# Refining a minibinder against XisI

The target was the XisI protein from Bacteroidota.

Target sequence: MEKIKQYQQIIASTLKEYATSNVPGMEDEVLLDFENNHFQLVTVGWNDGKYLFLPLFHLDIKPDGKIWLMVNNTDVRIAEVLVTKGVPRMDIVLGFQPQAIREYSDYAAA

Starting minibinder: STAPERAIERRHQRALALVRAVLAEHPGNPAIELLLEAVENNPGGGTEEEVRAFLEAIVKEEEAQ

A model of the two together, with the target as the first chain:
Amino acid sequence: MEKIKQYQQIIASTLKEYATSNVPGMEDEVLLDFENNHFQLVTVGWNDGKYLFLPLFHLDIKPDGKIWLMVNNTDVRIAEVLVTKGVPRMDIVLGFQPQAIREYSDYAAA
Amino acid sequence: STAPERAIERRHQRALALVRAVLAEHPGNPAIELLLEAVENNPGGGTEEEVRAFLEAIVKEEEAQ
Repeated sequence: MEKIKQYQQIIASTLKEYATSNVPGMEDEVLLDFENNHFQLVTVGWNDGKYLFLPLFHLDIKPDGKIWLMVNNTDVRIAEVLVTKGVPRMDIVLGFQPQAIREYSDYAAA
Repeated sequence: STAPERAIERRHQRALALVRAVLAEHPGNPAIELLLEAVENNPGGGTEEEVRAFLEAIVKEEEAQ
């Protein structure tokens, strides 16, 4: 199995693991685009009289095979979760930070 | 507001407070100023633990100069 297919499966499994809303009125939905390598966990619904659609996680796999973390609206350290599932730190980019800041991390800057 | 939005705001305020406190101890540090701007503009930009790790690495590099 090529690296990209392995990472697709790791990401899909991870997003499904966290798709367990305990917030009244909200459902967590896993959105998987294996063709274009875009992956999301979203929460959607009516809570406290207000409608919300909010990405909780957004991940891309880039053509070079690296996983880019573009959104994390949770307290879960999703980069570390990916590491525990076998993704090398140098294949993970914290895309939600500017590149100059990413150079101070244990992950890839790009 | 919804409960998920309130949780995000609480986390965001904690991250901002952390960056501001460290910047006060290291005034003018350009990497800390950049991190502050990034956190101010993006509440979905990672966890407080990740922000703390960035700050620790930036301060360590400043002290090595």

All structures and effects were computed rather than measured, with each effect judged by comparing predicted interfaces.

## Helix 3 and the target's Y104

The first variant, I58→V in the binder's helix 3, was predicted to destabilize the complex severely. Both side chains lay against the target's Y104, but valine is a carbon shorter and may have covered the ring less fully. Contacts also shifted far away, including loss of the salt bridge from binder R6 to target D48, so the cause may not have been purely local. The starting design remained the template, the best design so far and the basis for the next change.

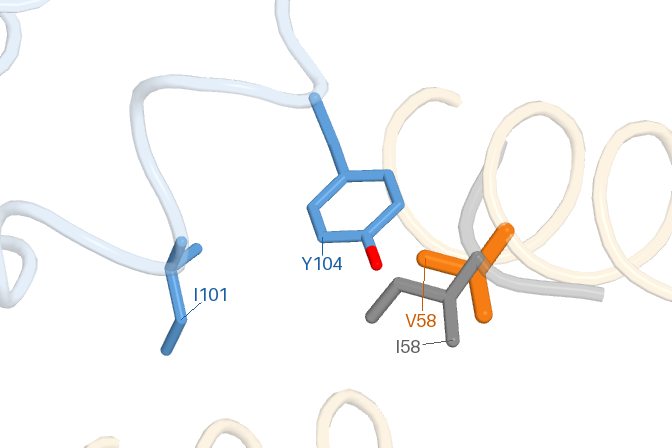
I58→V beside the target's I101 and Y104, with the old side chain in gray, the new one in orange and target residues in blue. These views use one predicted model apiece and draw its polar contacts as dashes; the description keeps to bonds found in a majority of the models.

With F54→L, one turn earlier in that helix, predicted affinity rose. Leucine kept the phenylalanine's contacts with the target's Q97, I101, Y104 and S105 but no longer reached L94, and binder E61 lost its hydrogen bond to target Y104. These losses do not explain the gain, though a smaller, more flexible side chain may have fitted the site more comfortably. This variant became the template.

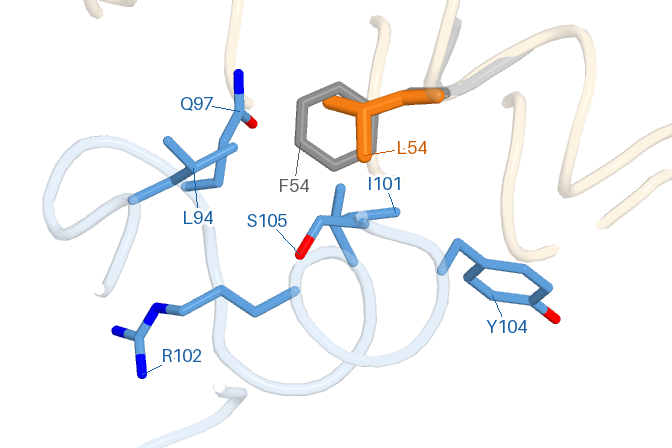
F54→L among the target's L94, Q97, I101, Y104 and S105.

## Around the target's R77 and N72

A38→M/E49→Q was predicted to bind worse and was dropped. In helix 2, methionine added the target's Q97 to the alanine's contact with P98, while binder G45, L54 and L35 lost contacts with target Q97 or I101, perhaps through crowding. In helix 3, the neutral glutamine still touched target R77 but could not keep the glutamate's salt bridge. Either change could have been responsible.

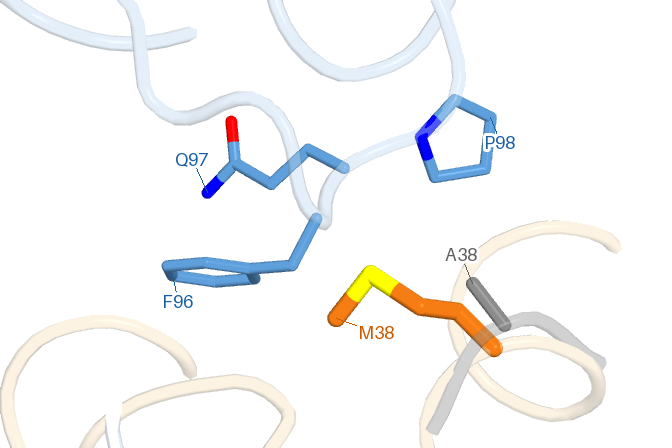
A38→M next to the target's F96, Q97 and P98.

E49→D left predicted affinity about the same, and the template stood. The shorter aspartate stayed against the target's R77 without forming the salt bridge. That particular bridge therefore seemed dispensable, at least while a negative charge remained nearby.

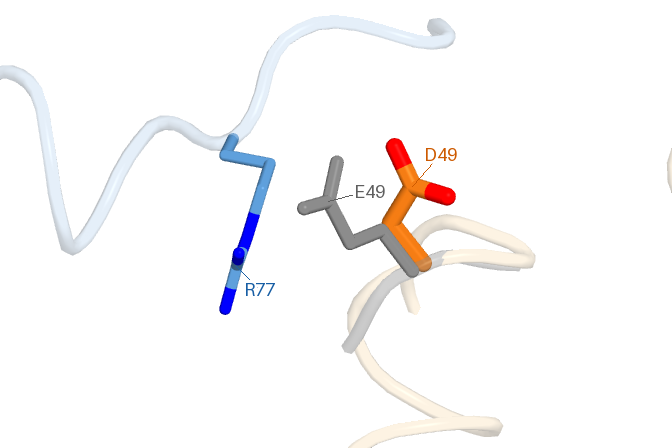
E49→D beside the target's R77.

The pair I8→T/E50→D was predicted to stabilize the complex, and both changes entered the template. In helix 1, isoleucine had rested on the target's L54 and N73, which threonine only grazed. In helix 3, E50 had hardly engaged the target, whereas aspartate lay against R77 and formed a salt bridge with it. In the binder's loop, G46 gained a backbone hydrogen bond to target N72 as G45 lost its bond to Q97. The new charge pair was a plausible source of the gain, but neither change was tested alone.

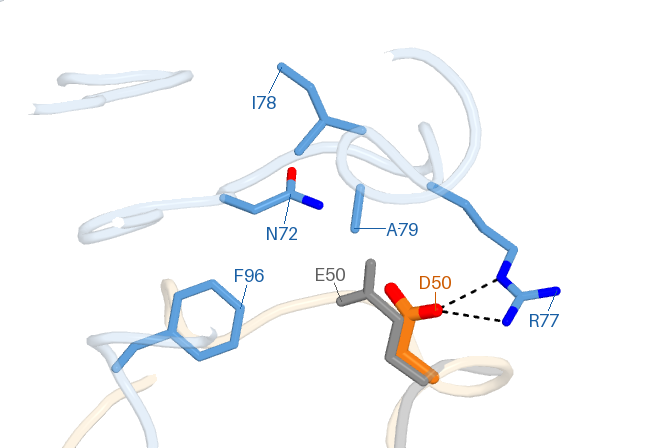
E50→D with the target's N72, R77, I78, A79 and F96.

G44→I/E49→D made no appreciable difference to predicted affinity and was not kept. Isoleucine preserved the loop glycine's backbone hydrogen bond to the target's N72 and added contact with V71 and N73. Aspartate again gave up the salt bridge to target R77, and binder T47 lost touch with that arginine.

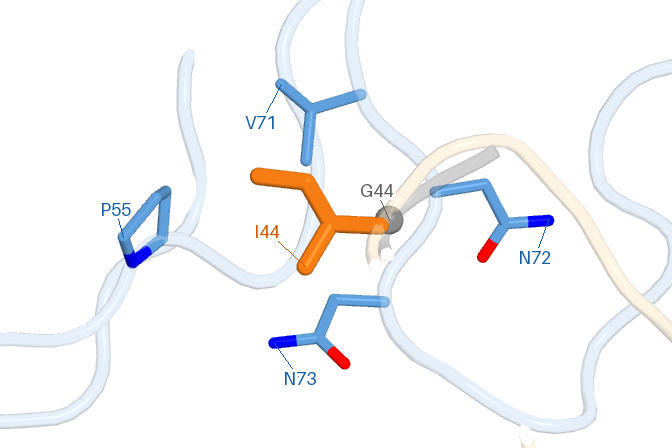
G44→I near the target's P55, V71, N72 and N73.

Predicted affinity fell with D50→Q, so aspartate stayed. Glutamine lay against the target's L94 instead of R77, the salt bridge disappeared, and binder T47 also parted from R77. Since the longer glutamate had scarcely reached the target from here, this position appeared to suit a side chain that was both short and acidic.

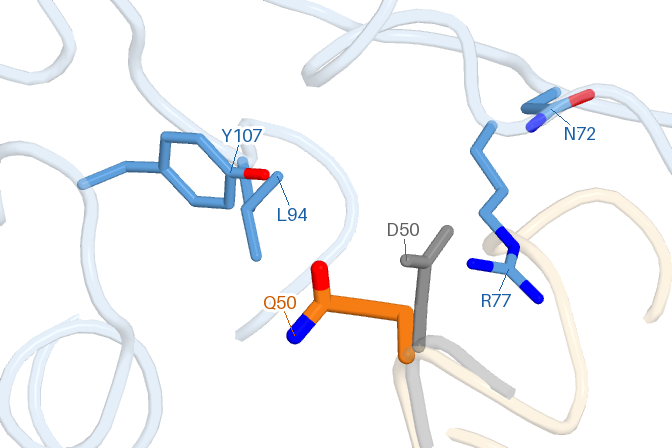
D50→Q with the target's N72, R77, L94 and Y107.

## The N-terminus and the loop before helix 3

By the model, T2→A/N42→L was far less likely to bind, and it was discarded. Near the binder's N-terminus, threonine had nestled against the target's N47, K50 and L52, while alanine merely brushed V23. Binder P4 also came off target L52. Leucine at loop position 42 made firmer contact with target F96 than asparagine had, and binder E5 gained a salt bridge to target K50. A loosened N-terminus may have outweighed these additions, although the two changes were not separated.

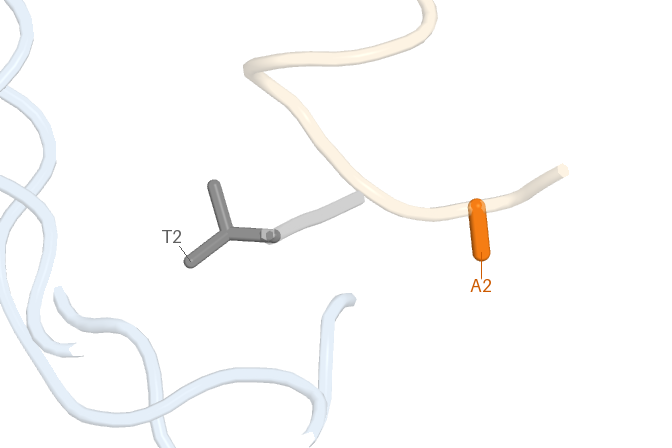
T2→A, with the old binder laid onto the new pose and no target residue close enough to be drawn.

E49→W lowered predicted affinity and was not adopted. Tryptophan lay against the target's R77 with no salt bridge, and the neighboring binder D50 packed less closely on that arginine. Aspartate had lost the same bridge harmlessly, so the likelier problems were the missing charge, the bulk of the ring, or both.

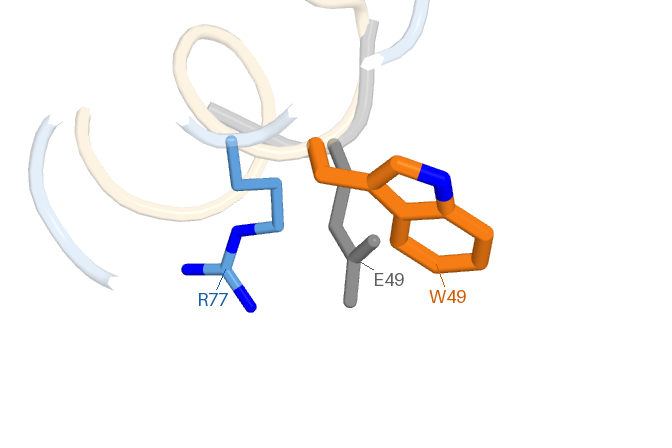
E49→W beside the target's R77.

On its own, G44→I was predicted to bind about as well as the template, which kept its glycine. The backbone bond to the target's N72 persisted, and the side chain again touched V71 and N73. There was evidently room here, but the extra contact brought no clear benefit.

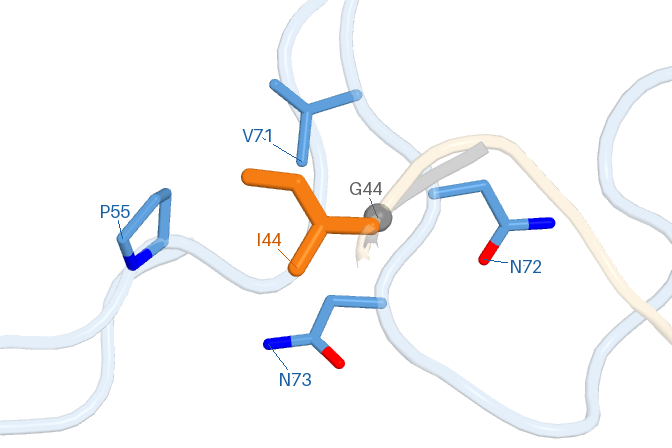
G44→I alongside the target's P55, V71, N72 and N73.

## The helical faces near the target's Y104 and D75

E49→D/E61→A left the predicted stability of the complex essentially unchanged and was not carried forward. Aspartate once more touched the target's R77 without bridging to it. Near the end of helix 3, alanine still contacted target Y104, suggesting that the glutamate's length and charge contributed little.

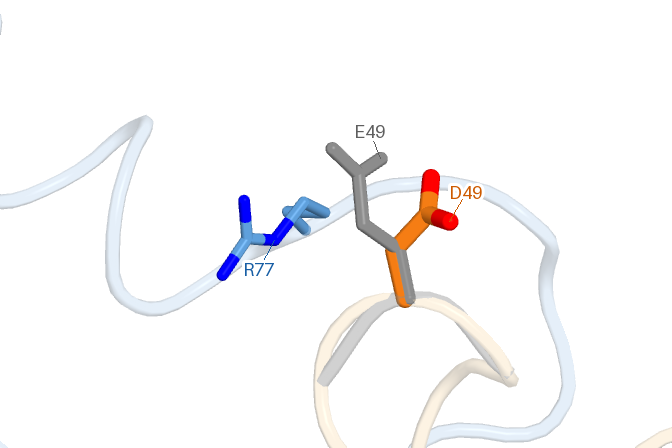
E49→D next to the target's R77.

Predicted affinity also held steady with L35→F in helix 2, and leucine was retained. The ring kept the contact with the target's I101 and extended to Q97. Meanwhile binder R11 traded packing on target D75 for a hydrogen bond to the backbone of T74. The site seemed to accept a larger hydrophobic residue without rewarding it.

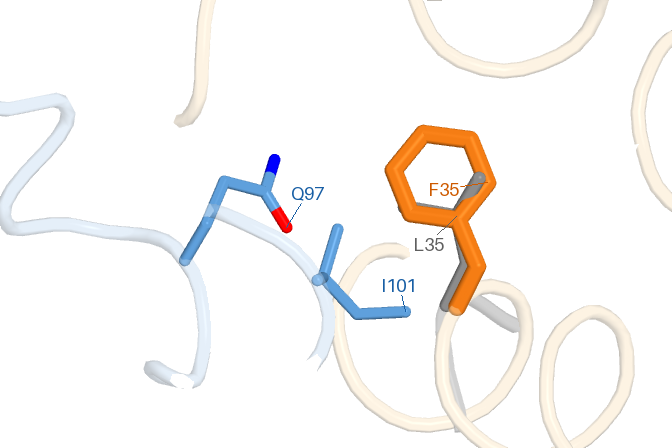
L35→F beside the target's Q97 and I101.

R14→L/E61→I was predicted to destabilize the complex and was set aside. In helix 1, R14 had been in marginal contact with the target's D75; leucine had no stable contact, and binder R11 stopped packing on D75. Isoleucine at 61 still touched target Y104, but binder L54 no longer did. The cost could have come from removing positive charge near D75 or from a branched side chain disturbing the packing around Y104.

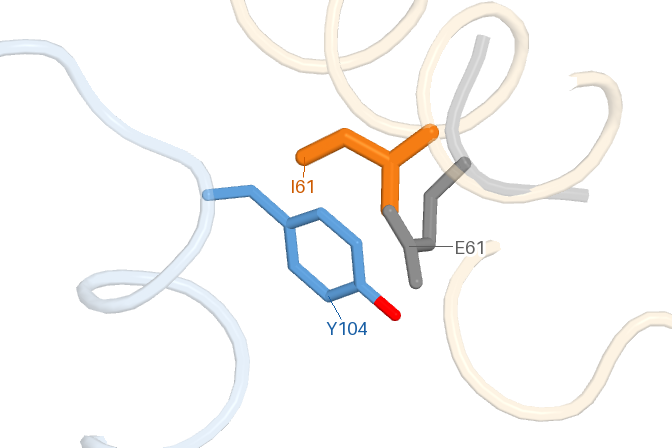
E61→I against the target's Y104.

For R11→E/I58→V, predicted affinity was far lower, and the template was kept. In helix 1, R11 had hydrogen-bonded to the backbone of the target's N73, touched T74 and formed a salt bridge with D75. Glutamate lost these interactions and put a like charge beside D75. Valine still met target Y104, but binder L54 lost that contact. Repulsion was a reasonable suspect, yet I58→V alone had already caused a large predicted loss, so the share due to R11→E remained unknown.

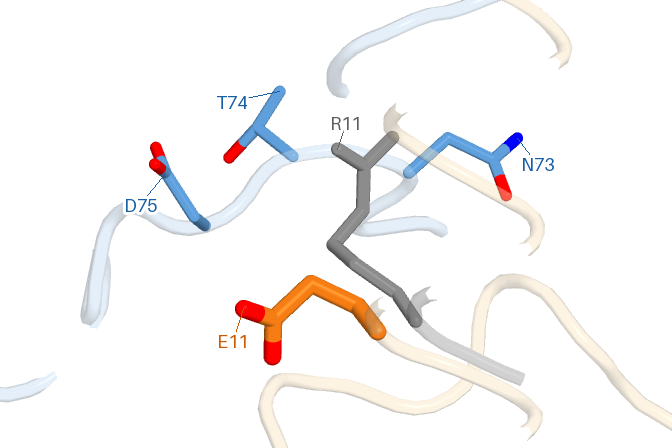
R11→E facing the target's N73, T74 and D75.

## The central loop and the flanking helices

A15→K/G44→L was more likely to bind, by the model, and became the template. Neither residue at position 15 of helix 1 made lasting contact with the target. Leucine at 44 kept the backbone bond to target N72 and settled against V71 and N73, while binder R11 exchanged packing on target D75 for a bond to the T74 backbone. Isoleucine had made the same contacts at 44 with no gain, so contacts alone did not explain the result. Leucine's shape or an indirect effect of the lysine may have mattered.

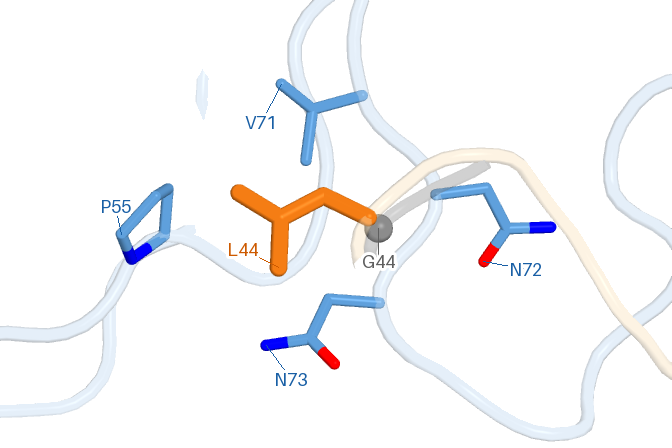
G44→L near the target's P55, V71, N72 and N73.

G46→R sent predicted affinity sharply down and was rejected. Arginine touched and hydrogen-bonded to the target's F96 and Q97, but the glycine's backbone bond to N72 was gone. Binder L44 also left target V71, and binder R11 lost its salt bridge to D75 and its bond to T74. Glycine probably allowed a close backbone approach that a long side chain disrupted.

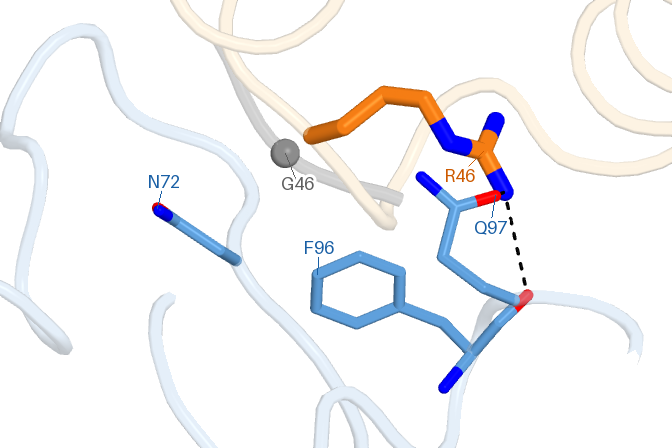
G46→R with the target's N72, F96 and Q97.

P4→Q/L54→F was predicted to bind much worse, leaving the template in place. At the start of helix 1, glutamine kept the proline's contact with the target's V23 but not with L52. Nearby, binder T2 came off target K50, A3 lost its backbone bond to N47, and R6 lost its salt bridge to D48. Phenylalanine restored contact with target L94, along with the bond from binder E61 to target Y104, but it had been the less favored residue earlier. Both the reversal and a disturbed N-terminus may have contributed.

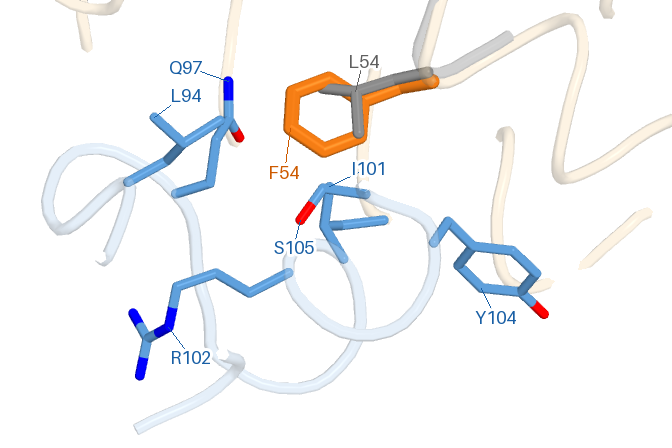
L54→F among the target's L94, Q97, I101, Y104 and S105.

L44→Y had little effect on predicted affinity, so leucine remained. Tyrosine touched the same target residues, V71 and N73, and preserved the backbone bond to N72. Binder E49 lost its salt bridge to target R77, again with no evident penalty.

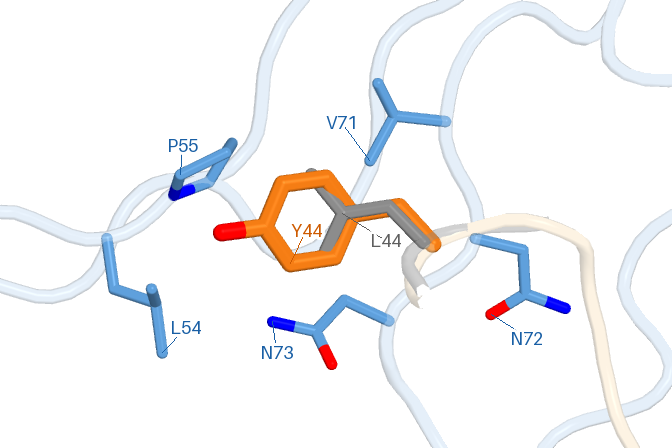
L44→Y beside the target's L54, P55, V71, N72 and N73.

## What the target favors

The best design carried I8→T/A15→K/G44→L/E50→D/F54→L. It had a confidently modelled interface and was predicted to bind far better than the starting minibinder.

Final minibinder: STAPERATERRHQRKLALVRAVLAEHPGNPAIELLLEAVENNPLGGTEEDVRALLEAIVKEEEAQ

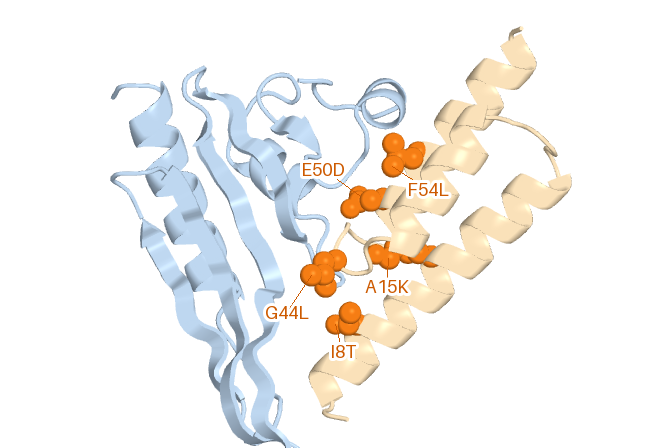
The final complex, with the target in pale blue, the binder in pale orange and side chains that differ from the start as orange spheres.

Against the target's I101 and Y104, the predictions favored well-fitted aliphatic side chains: leucine over phenylalanine at binder position 54, and isoleucine over valine at 58. Phenylalanine was tolerated at 35, as was alanine at 61.

At the target's R77, they favored a short acid at binder position 50 and either acid at 49, with neutral replacements best avoided. Beside target N72, they favored glycine at binder position 46 and an intact pattern of backbone hydrogen bonds, while 44 accepted several large hydrophobic residues.

The evidence elsewhere came from paired changes and was less certain. It supported keeping binder R11 and R14 near the target's D75, and binder T2 and P4 against the patch around target L52. Across the interface, the predictions gave little reason to add bulk simply for more contact, especially where it displaced existing backbone bonds or salt bridges.